Redesigning a nanobody against an actinomycete cupin

Target, a cupin from Actinomycetes (possibly a single domain of the protein): MPIHSKSFEEPDERRSPEKTTVDVVKLPGASVARITFQPGWRWSECIRPVVGGESCQVRHVGTLISGEMEVVHDDGAKAHVTRGIAYVIEPGHDAWVVGDEPVVGLEFESQAAETYAKG

Starting binder, a 126-residue nanobody: DVQLVESGGGLVQAGGSLRVSCAASGRTSSLYAMGWFRQAPGKEREFVAAISLRTGTTYYADSVKGRFTISRDSAKNTVYLQMNSLKPEDTAVYYCAADNFRFFGVSIVESEYDYWGQGTQVTVSS

Co-folded model of the target and the binder:
């Protein structure tokens, strides 16, 4: 079957730490996550309590549907991400929602990228 | 699915060392992290250590930092916990756990881990 689809309303995985919802749908050779961060969200306050380390060590590839977010890397580099901006955020960062609008975004992972990363 | 089997538990005198192992089998290619939790009699299960299977980055509870070392052998899908300078309060059942949810990174909270072993008893005598 050459076309596969699945609703984020019936996710394969859902996690909801403070001010956060991540819905993951798994497709052949890929996964897509819908992320939702409420106003006041900050990785170091909302996610760090459920993970280890000083900063986020996950590489993110995605885009925002709505809201605004600031990202800061351990080396001081900064970016402001808004609706319609696609991003790659390398490991070693903190991030937070800007303003009163929730951040909603999509993040992507493909089998080909995962295979190459295994080295 | 994924099966986790711990080994290496036993009785050891205070100040001694012990190494516990956890072998993963089944659909292990999807795993993101493996770690150790422990439960002492009458207490809730608590985080001990974890390692990222993608980067090798390690994480430790404050109570074991500097005394315990987590490591992995990717060729054998095995994670080790080297426990040095053991104290009577380290006495517990040690559980291996594994997680395939990458979007937050390596978790230190047990509710985020999907797969669990049966546990291995570690007893530290005074």
């Amino acid at each position: 079957m050459p076309i596969h689809s699945k609703s984020f309303e019936e996710p394969d995985e859902r996690r909801s730490p403070e001010k956060t919802t991540v819905d993951v749908v798994k497709l052949p050779g890929a996964s897509v996550a819908r992320i939702t961060f409420q106003p006041g969200w900050r990785w170091s306050e909302c996610i760090r309590p459920v993970v280890g380390g000083e900063s986020c060590q996950v590489r993110h590839v995605g885009t925002l549907i709505s809201g605004e977010m600031e990202v800061v890397h351990d080396d001081g580099a900064k970016a402001h991400v808004t609706r319609g901006i696609a991003y790659v955020i390398e490991p070693g960062h903190d991030a937070w929602v800007v303003g009163d609008e929730p951040v909603v975004g999509l993040e992507f992972e493909s089998q080909a990228a995962e295979t190459y990363a295994k080295g | 699915d994924v099966q986790l089997v711990e080994s290496g538990g036993g009785l050891v005198q205070a100040g001694g060392s012990l190494r516990v192992s956890c072998a993963a089998s089944g659909r292990t290619s999807s795993l993101y992290a493996m770690g150790w939790f422990r439960q002492a009699p009458g207490k809730e299960r608590e985080f001990v250590a974890a390692i990222s299977l993608r980067t090798g980055t390690t994480y430790y509870a404050d109570s074991v930092k500097g005394r315990f070392t987590i490591s992995r052998d990717s060729a054998k899908n095995t994670v080790y916990l080297q426990m040095n300078s053991l104290k009577p309060e380290d006495t517990a059942v040690y559980y291996c756990a594994a997680d395939n949810f990458r979007f937050f990174g390596v978790s230190i909270v047990e509710s985020e881990y999907d797969y669990w072993g049966q546990g291995t008893q570690v007893t530290v005598s005074s």

The site combined a stretch of the target's strands, bearing V22, V24 and A33 among the charged E13, R15, E107 and E109, with a loop containing V50, V51 and G52. The nanobody met it mostly through CDR3, with some help from CDR2. Residues are numbered sequentially along each chain, without an antibody numbering scheme.

All structures and effects described here were computed rather than measured, and real binding may differ. Each trial made one swap in the reference, the best design up to that point.

Trial 1. The first swap was R to F at position 102, in CDR3, where the arginine lay against the target's E109 and formed a salt bridge with it. The model said the interface was about as strong as before, so the reference stayed. The pose shifted, and F102 rested on the target's V24, S31, V32, A33 and E109. Binder N100 picked up contacts with E13 and K26, while binder I108 lost a backbone hydrogen bond to V50. The gains and losses may have roughly cancelled.

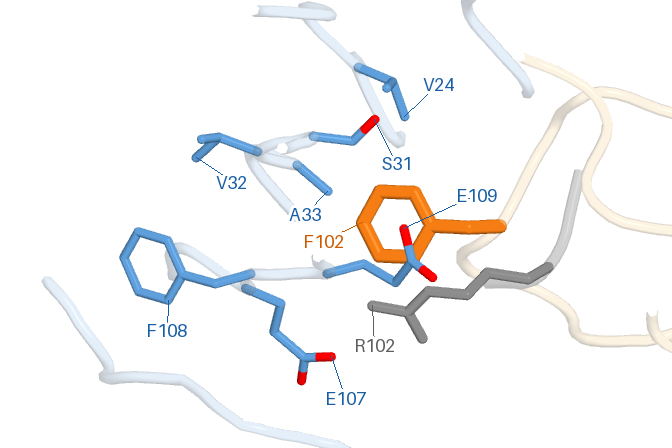
R to F at position 102, with the old side chain in gray, the new one in orange, and target residues including V24, S31, A33 and E109 in blue. In every panel, a dashed line is a polar contact in that particular model; the description keeps to bonds found in a majority of the models.

Trial 2. Next came G to A at position 105, a CDR3 glycine that only grazed the target's V51 and V58. For this variant, predicted affinity declined sharply, and the swap was dropped. The model could not place the binder with confidence. Glycine allows backbone angles that other residues resist, so even a methyl group may have disturbed the loop.

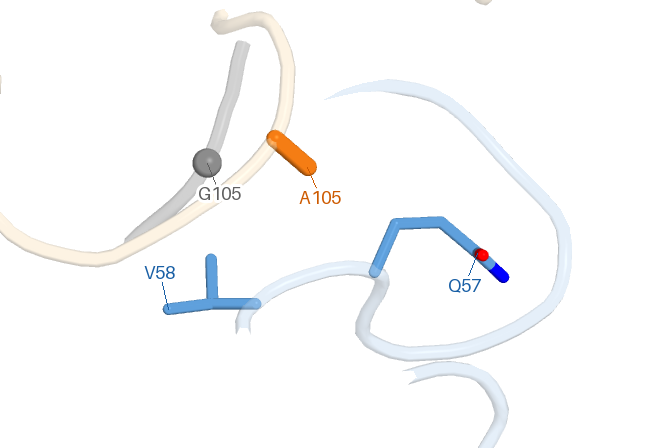
G to A at position 105, overlaid on the reference pose beside target Q57 and V58.

Trial 3. The binder was changed from F to Y at position 101, where the CDR3 ring covered the target's E13, R15, V22 and V24. What followed was a predicted impairment of binding, and the reference was kept. No reliable pose emerged. Tyrosine adds only a hydroxyl, which may have been hard to accommodate near the two valines.

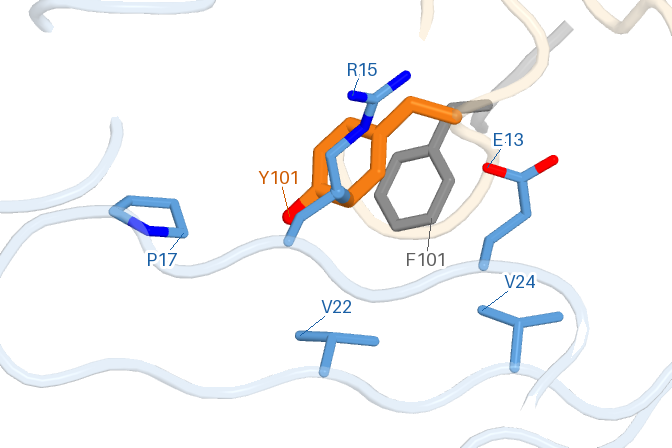
F to Y at position 101, with target E13, R15, V22 and V24.

Trial 4. This trial swapped F to S at position 103, a CDR3 residue seated on the target's V22, A33 and E107. Introducing serine greatly lowered the expected affinity, and the swap was discarded. The binder's placement became uncertain. A small polar side chain probably left bare the strand surface that the ring had covered.

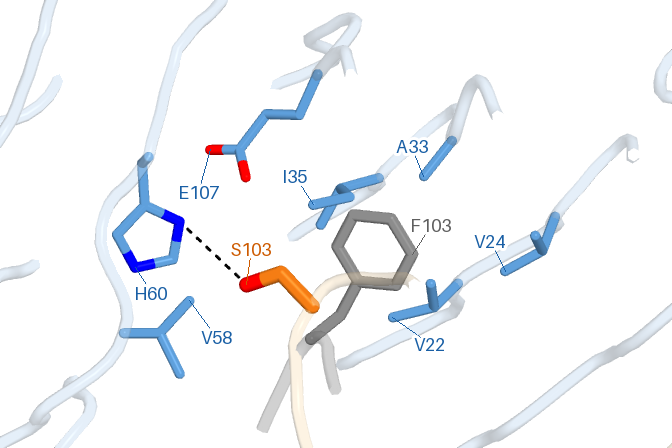
F to S at position 103, with target residues including V22, A33 and E107.

Trial 5. The swap was I to Y at position 108. This CDR3 isoleucine leaned on the target's V51 and shared a backbone hydrogen bond with V50. The model said tyrosine weakened the interface, so isoleucine stayed. There was no trustworthy pose to inspect, but a long, rigid ring may have fitted poorly where the two backbones met.

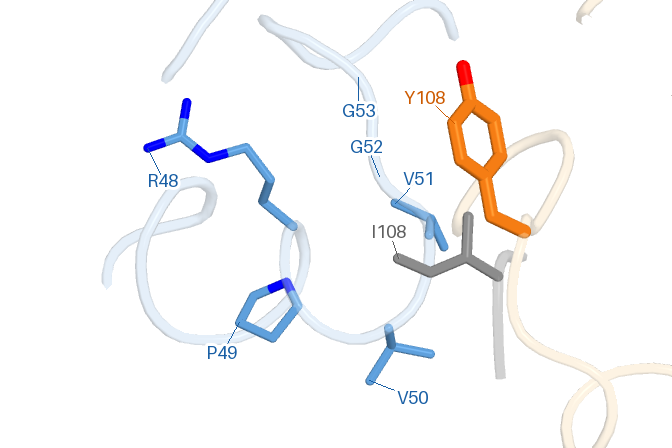
I to Y at position 108, beside the target loop from R48 to G53.

Trial 6. Position 101 went from F to D, removing the ring that lay over target E13, R15, V22 and V24. For the aspartate variant, computed affinity fell steeply, and the reference stood. The model settled on no convincing arrangement. Although a carboxylate could in principle pair with R15, it would also sit near E13 and offer little to the valines.

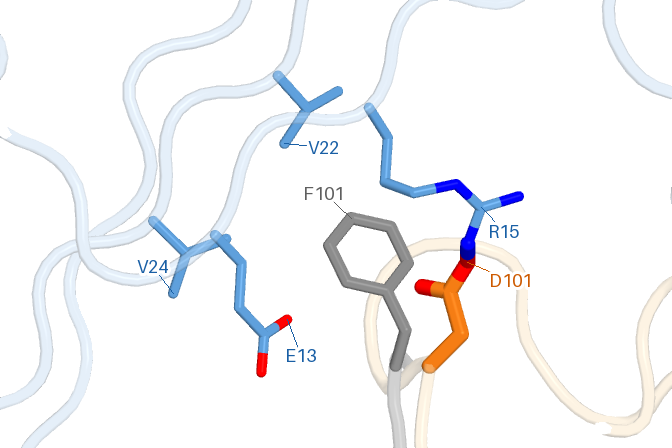
F to D at position 101, with target E13, R15, V22 and V24.

Trial 7. The binder was changed from G to R at position 105, the glycine that brushed target V51 and V58. The predicted result was a severe loss of binding, and the swap was set aside. The pose was again uncertain. Arginine brought bulk and charge to a nonpolar spot, but alanine had fared badly too, so the loss of glycine itself was the likelier cause.

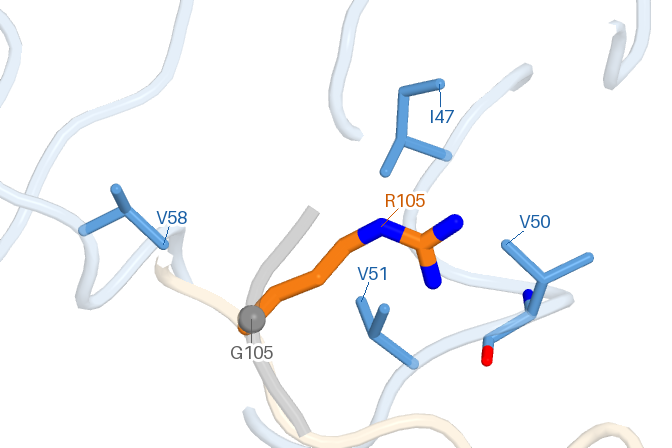
G to R at position 105, overlaid on the reference pose near target I47, V50, V51 and V58.

Trial 8. Here the swap was F to L at position 101, whose ring spanned target E13, R15, V22 and V24. Introducing leucine cut the predicted affinity substantially, so phenylalanine remained. No dependable pose was found. Hydrophobicity alone seemed insufficient: since tyrosine had cost less than leucine or aspartate, the flat aromatic face probably mattered.

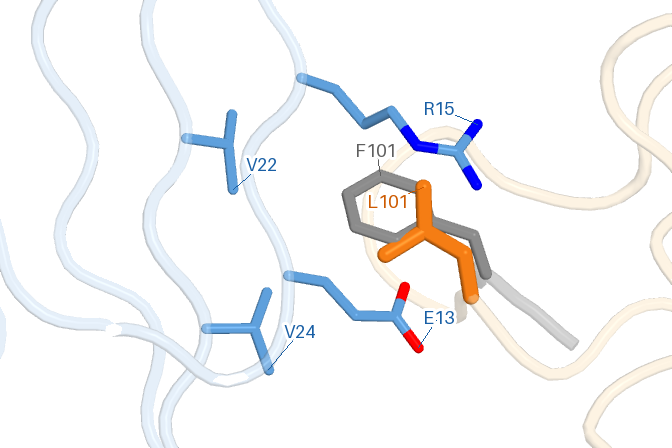
F to L at position 101, with target E13, R15, V22 and V24.

Trial 9. This trial swapped G to L at position 105, again at the edge of target V51 and V58. The model said the interface weakened, though less than with alanine or arginine, and glycine was retained. The binder could not be placed reliably. The penalty did not follow side-chain size, which suggested a backbone requirement more than simple crowding.

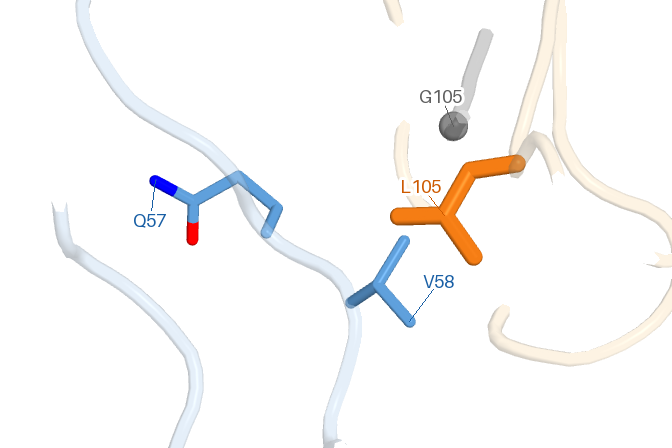
G to L at position 105, beside target Q57 and V58.

Trial 10. Position 103 went from F to T, replacing the ring on target V22, A33 and E107. For the threonine variant, expected affinity dropped a long way, and the reference was unchanged. The pose was unresolved. Like serine, threonine was presumably too short and polar to cover this patch.

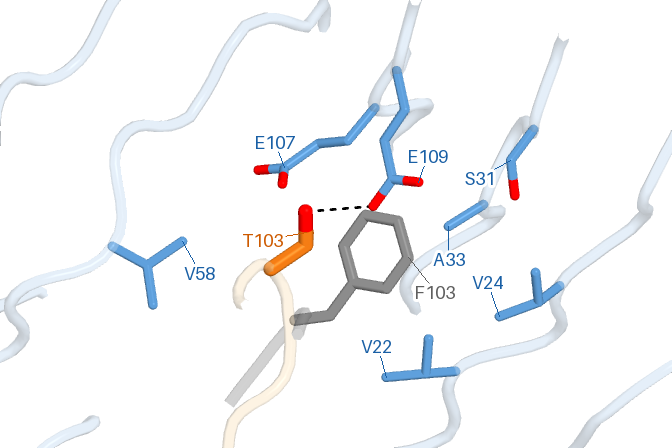
F to T at position 103, with target residues including V22, V24, A33 and E107.

Trial 11. The binder was changed from R to D at position 102, reversing the charge that paired with target E109. No clear net effect on binding was predicted, and the reference stayed. D102 sat close to the similarly charged E109, which would ordinarily be unfavorable. The contacts did not explain this tolerance, but together with the phenylalanine result it suggested that the salt bridge contributed little.

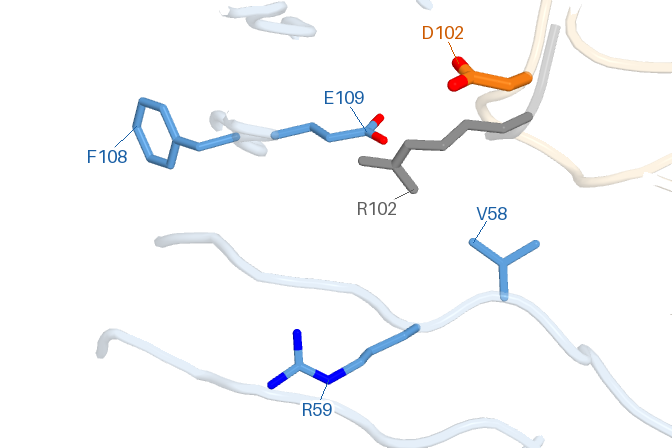
R to D at position 102, with target V58, R59, F108 and E109.

Trial 12. In CDR2, the swap was Y to Q at position 59, where the ring rested on the target's G52. Introducing glutamine kept the predicted affinity about level, and the swap was not adopted. Q59 formed a hydrogen bond to the backbone of target V51. One modest contact apparently stood in for another.

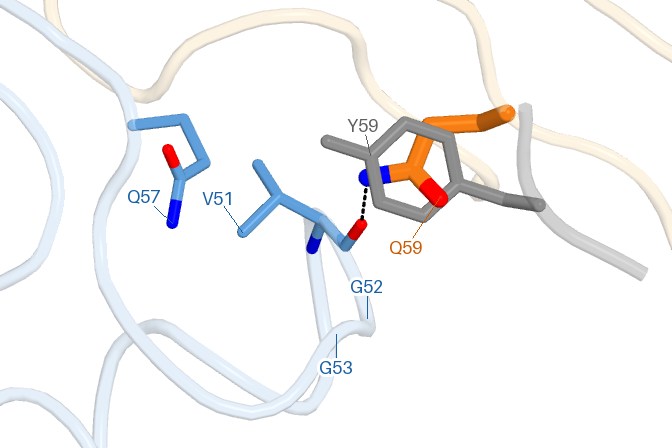
Y to Q at position 59, with target V51, G52, G53 and Q57.

Trial 13. The swap was F to K at position 104, a CDR3 ring nestled among the target's R15, P17, T20, V22 and I47. The model said lysine badly weakened the interface, and it was not kept. No credible pose remained. A positive charge was probably unwelcome in this largely nonpolar pocket, especially next to R15.

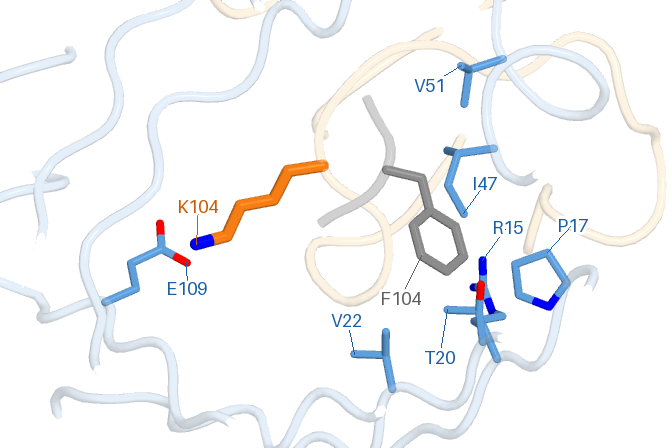
F to K at position 104, overlaid on the reference pose among target residues including R15, P17, T20, V22 and I47.

Trial 14. Position 112 went from E to Y, replacing a CDR3 glutamate that formed a salt bridge with the target's R15. For this variant, predicted affinity improved greatly, and it became the reference. Y112 lay against R15 and V50 and made a hydrogen bond to R15 involving the backbone. The ring probably helped by joining two parts of the site and covering more surface. The glutamate may have been dispensable because binder D99 and D114 also paired with R15.

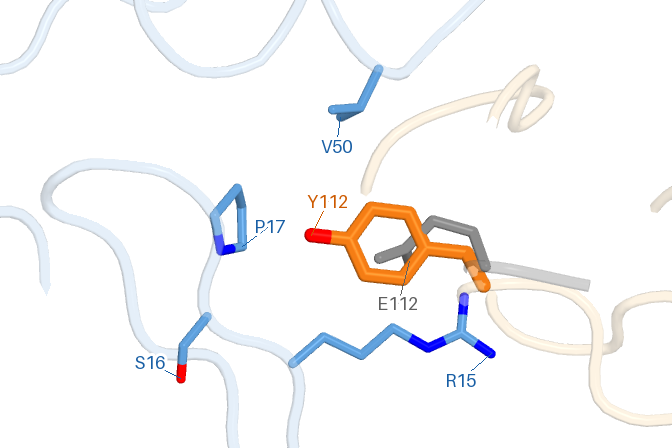
E to Y at position 112, with target R15, S16, P17 and V50.

Trial 15. The reference, now carrying Y112, was changed from F to L at position 104, where the ring touched target R15, P17, T20, V22 and I47. A predicted enhancement of binding followed, and the swap was carried forward. L104 kept all of those partners except T20. Next door, binder F103 left V22 and gained contacts with S31, E107 and E109, while binder R102 lost a hydrogen bond to the backbone of target R59. Unlike lysine, leucine kept the pocket nonpolar, and its smaller size may have let the neighboring ring settle better.

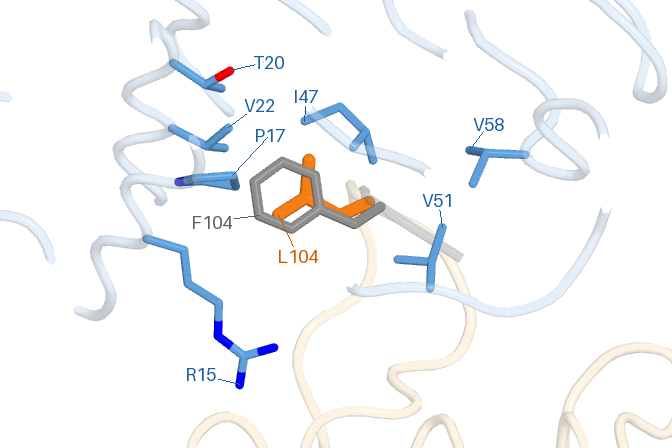
F to L at position 104, with target residues including R15, P17, T20, V22 and I47.

Trial 16. With Y112 and L104 in place, the swap was F to W at position 103, whose ring by then lay on target V24, S31, A33, E107 and E109. Introducing tryptophan raised the computed affinity, making this variant the reference. W103 held all those contacts and added V22 and F108, although binder L104 drew away from R15 and I47. The larger ring probably covered the strands more fully, consistent with the losses predicted for serine and threonine.

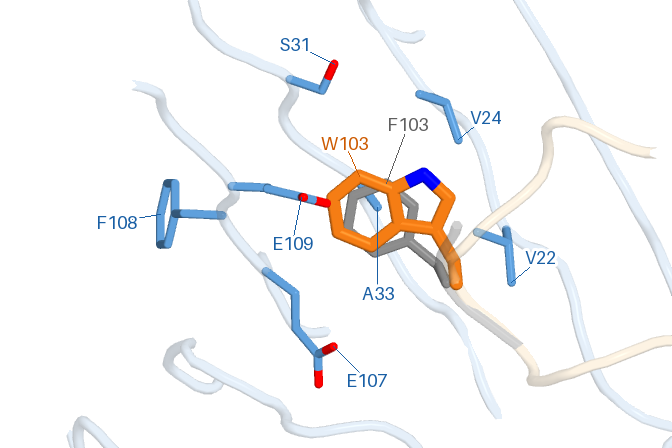
F to W at position 103, with target V22, V24, S31, A33, E107, F108 and E109.

The best design thus carried three swaps: E to Y at position 112, F to L at position 104 and F to W at position 103. Its interface was modelled with confidence, and it was predicted to bind far better than the starting nanobody.

Final binder: DVQLVESGGGLVQAGGSLRVSCAASGRTSSLYAMGWFRQAPGKEREFVAAISLRTGTTYYADSVKGRFTISRDSAKNTVYLQMNSLKPEDTAVYYCAADNFRWLGVSIVESYYDYWGQGTQVTVSS

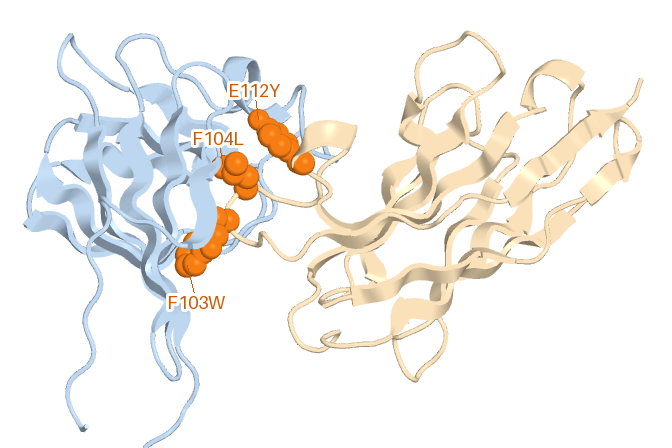
The whole final complex, with the target in pale blue, the binder in pale orange and the side chains that differ from the start as orange spheres.

For this target, the predictions favored a CDR3 that covered the strands with rings and nonpolar side chains. Binder position 101 called for phenylalanine over target E13, R15, V22 and V24, and position 103 for a large aromatic, best of all tryptophan, reaching from V22 to E109. Position 104 suited a nonpolar residue near P17 and V22, with leucine ahead of phenylalanine. At position 112, tyrosine across R15 and V50 was preferred to another salt bridge, while binder D99 and D114 still paired with R15. Glycine at 105 and isoleucine at 108, whose backbone bonded to the target loop, were best left alone, whereas positions 59 and 102 tolerated the swaps tried. The predictions argued against a side chain at 105, small polar residues at 103, lysine at 104, tyrosine at 108, and even conservative replacements at 101.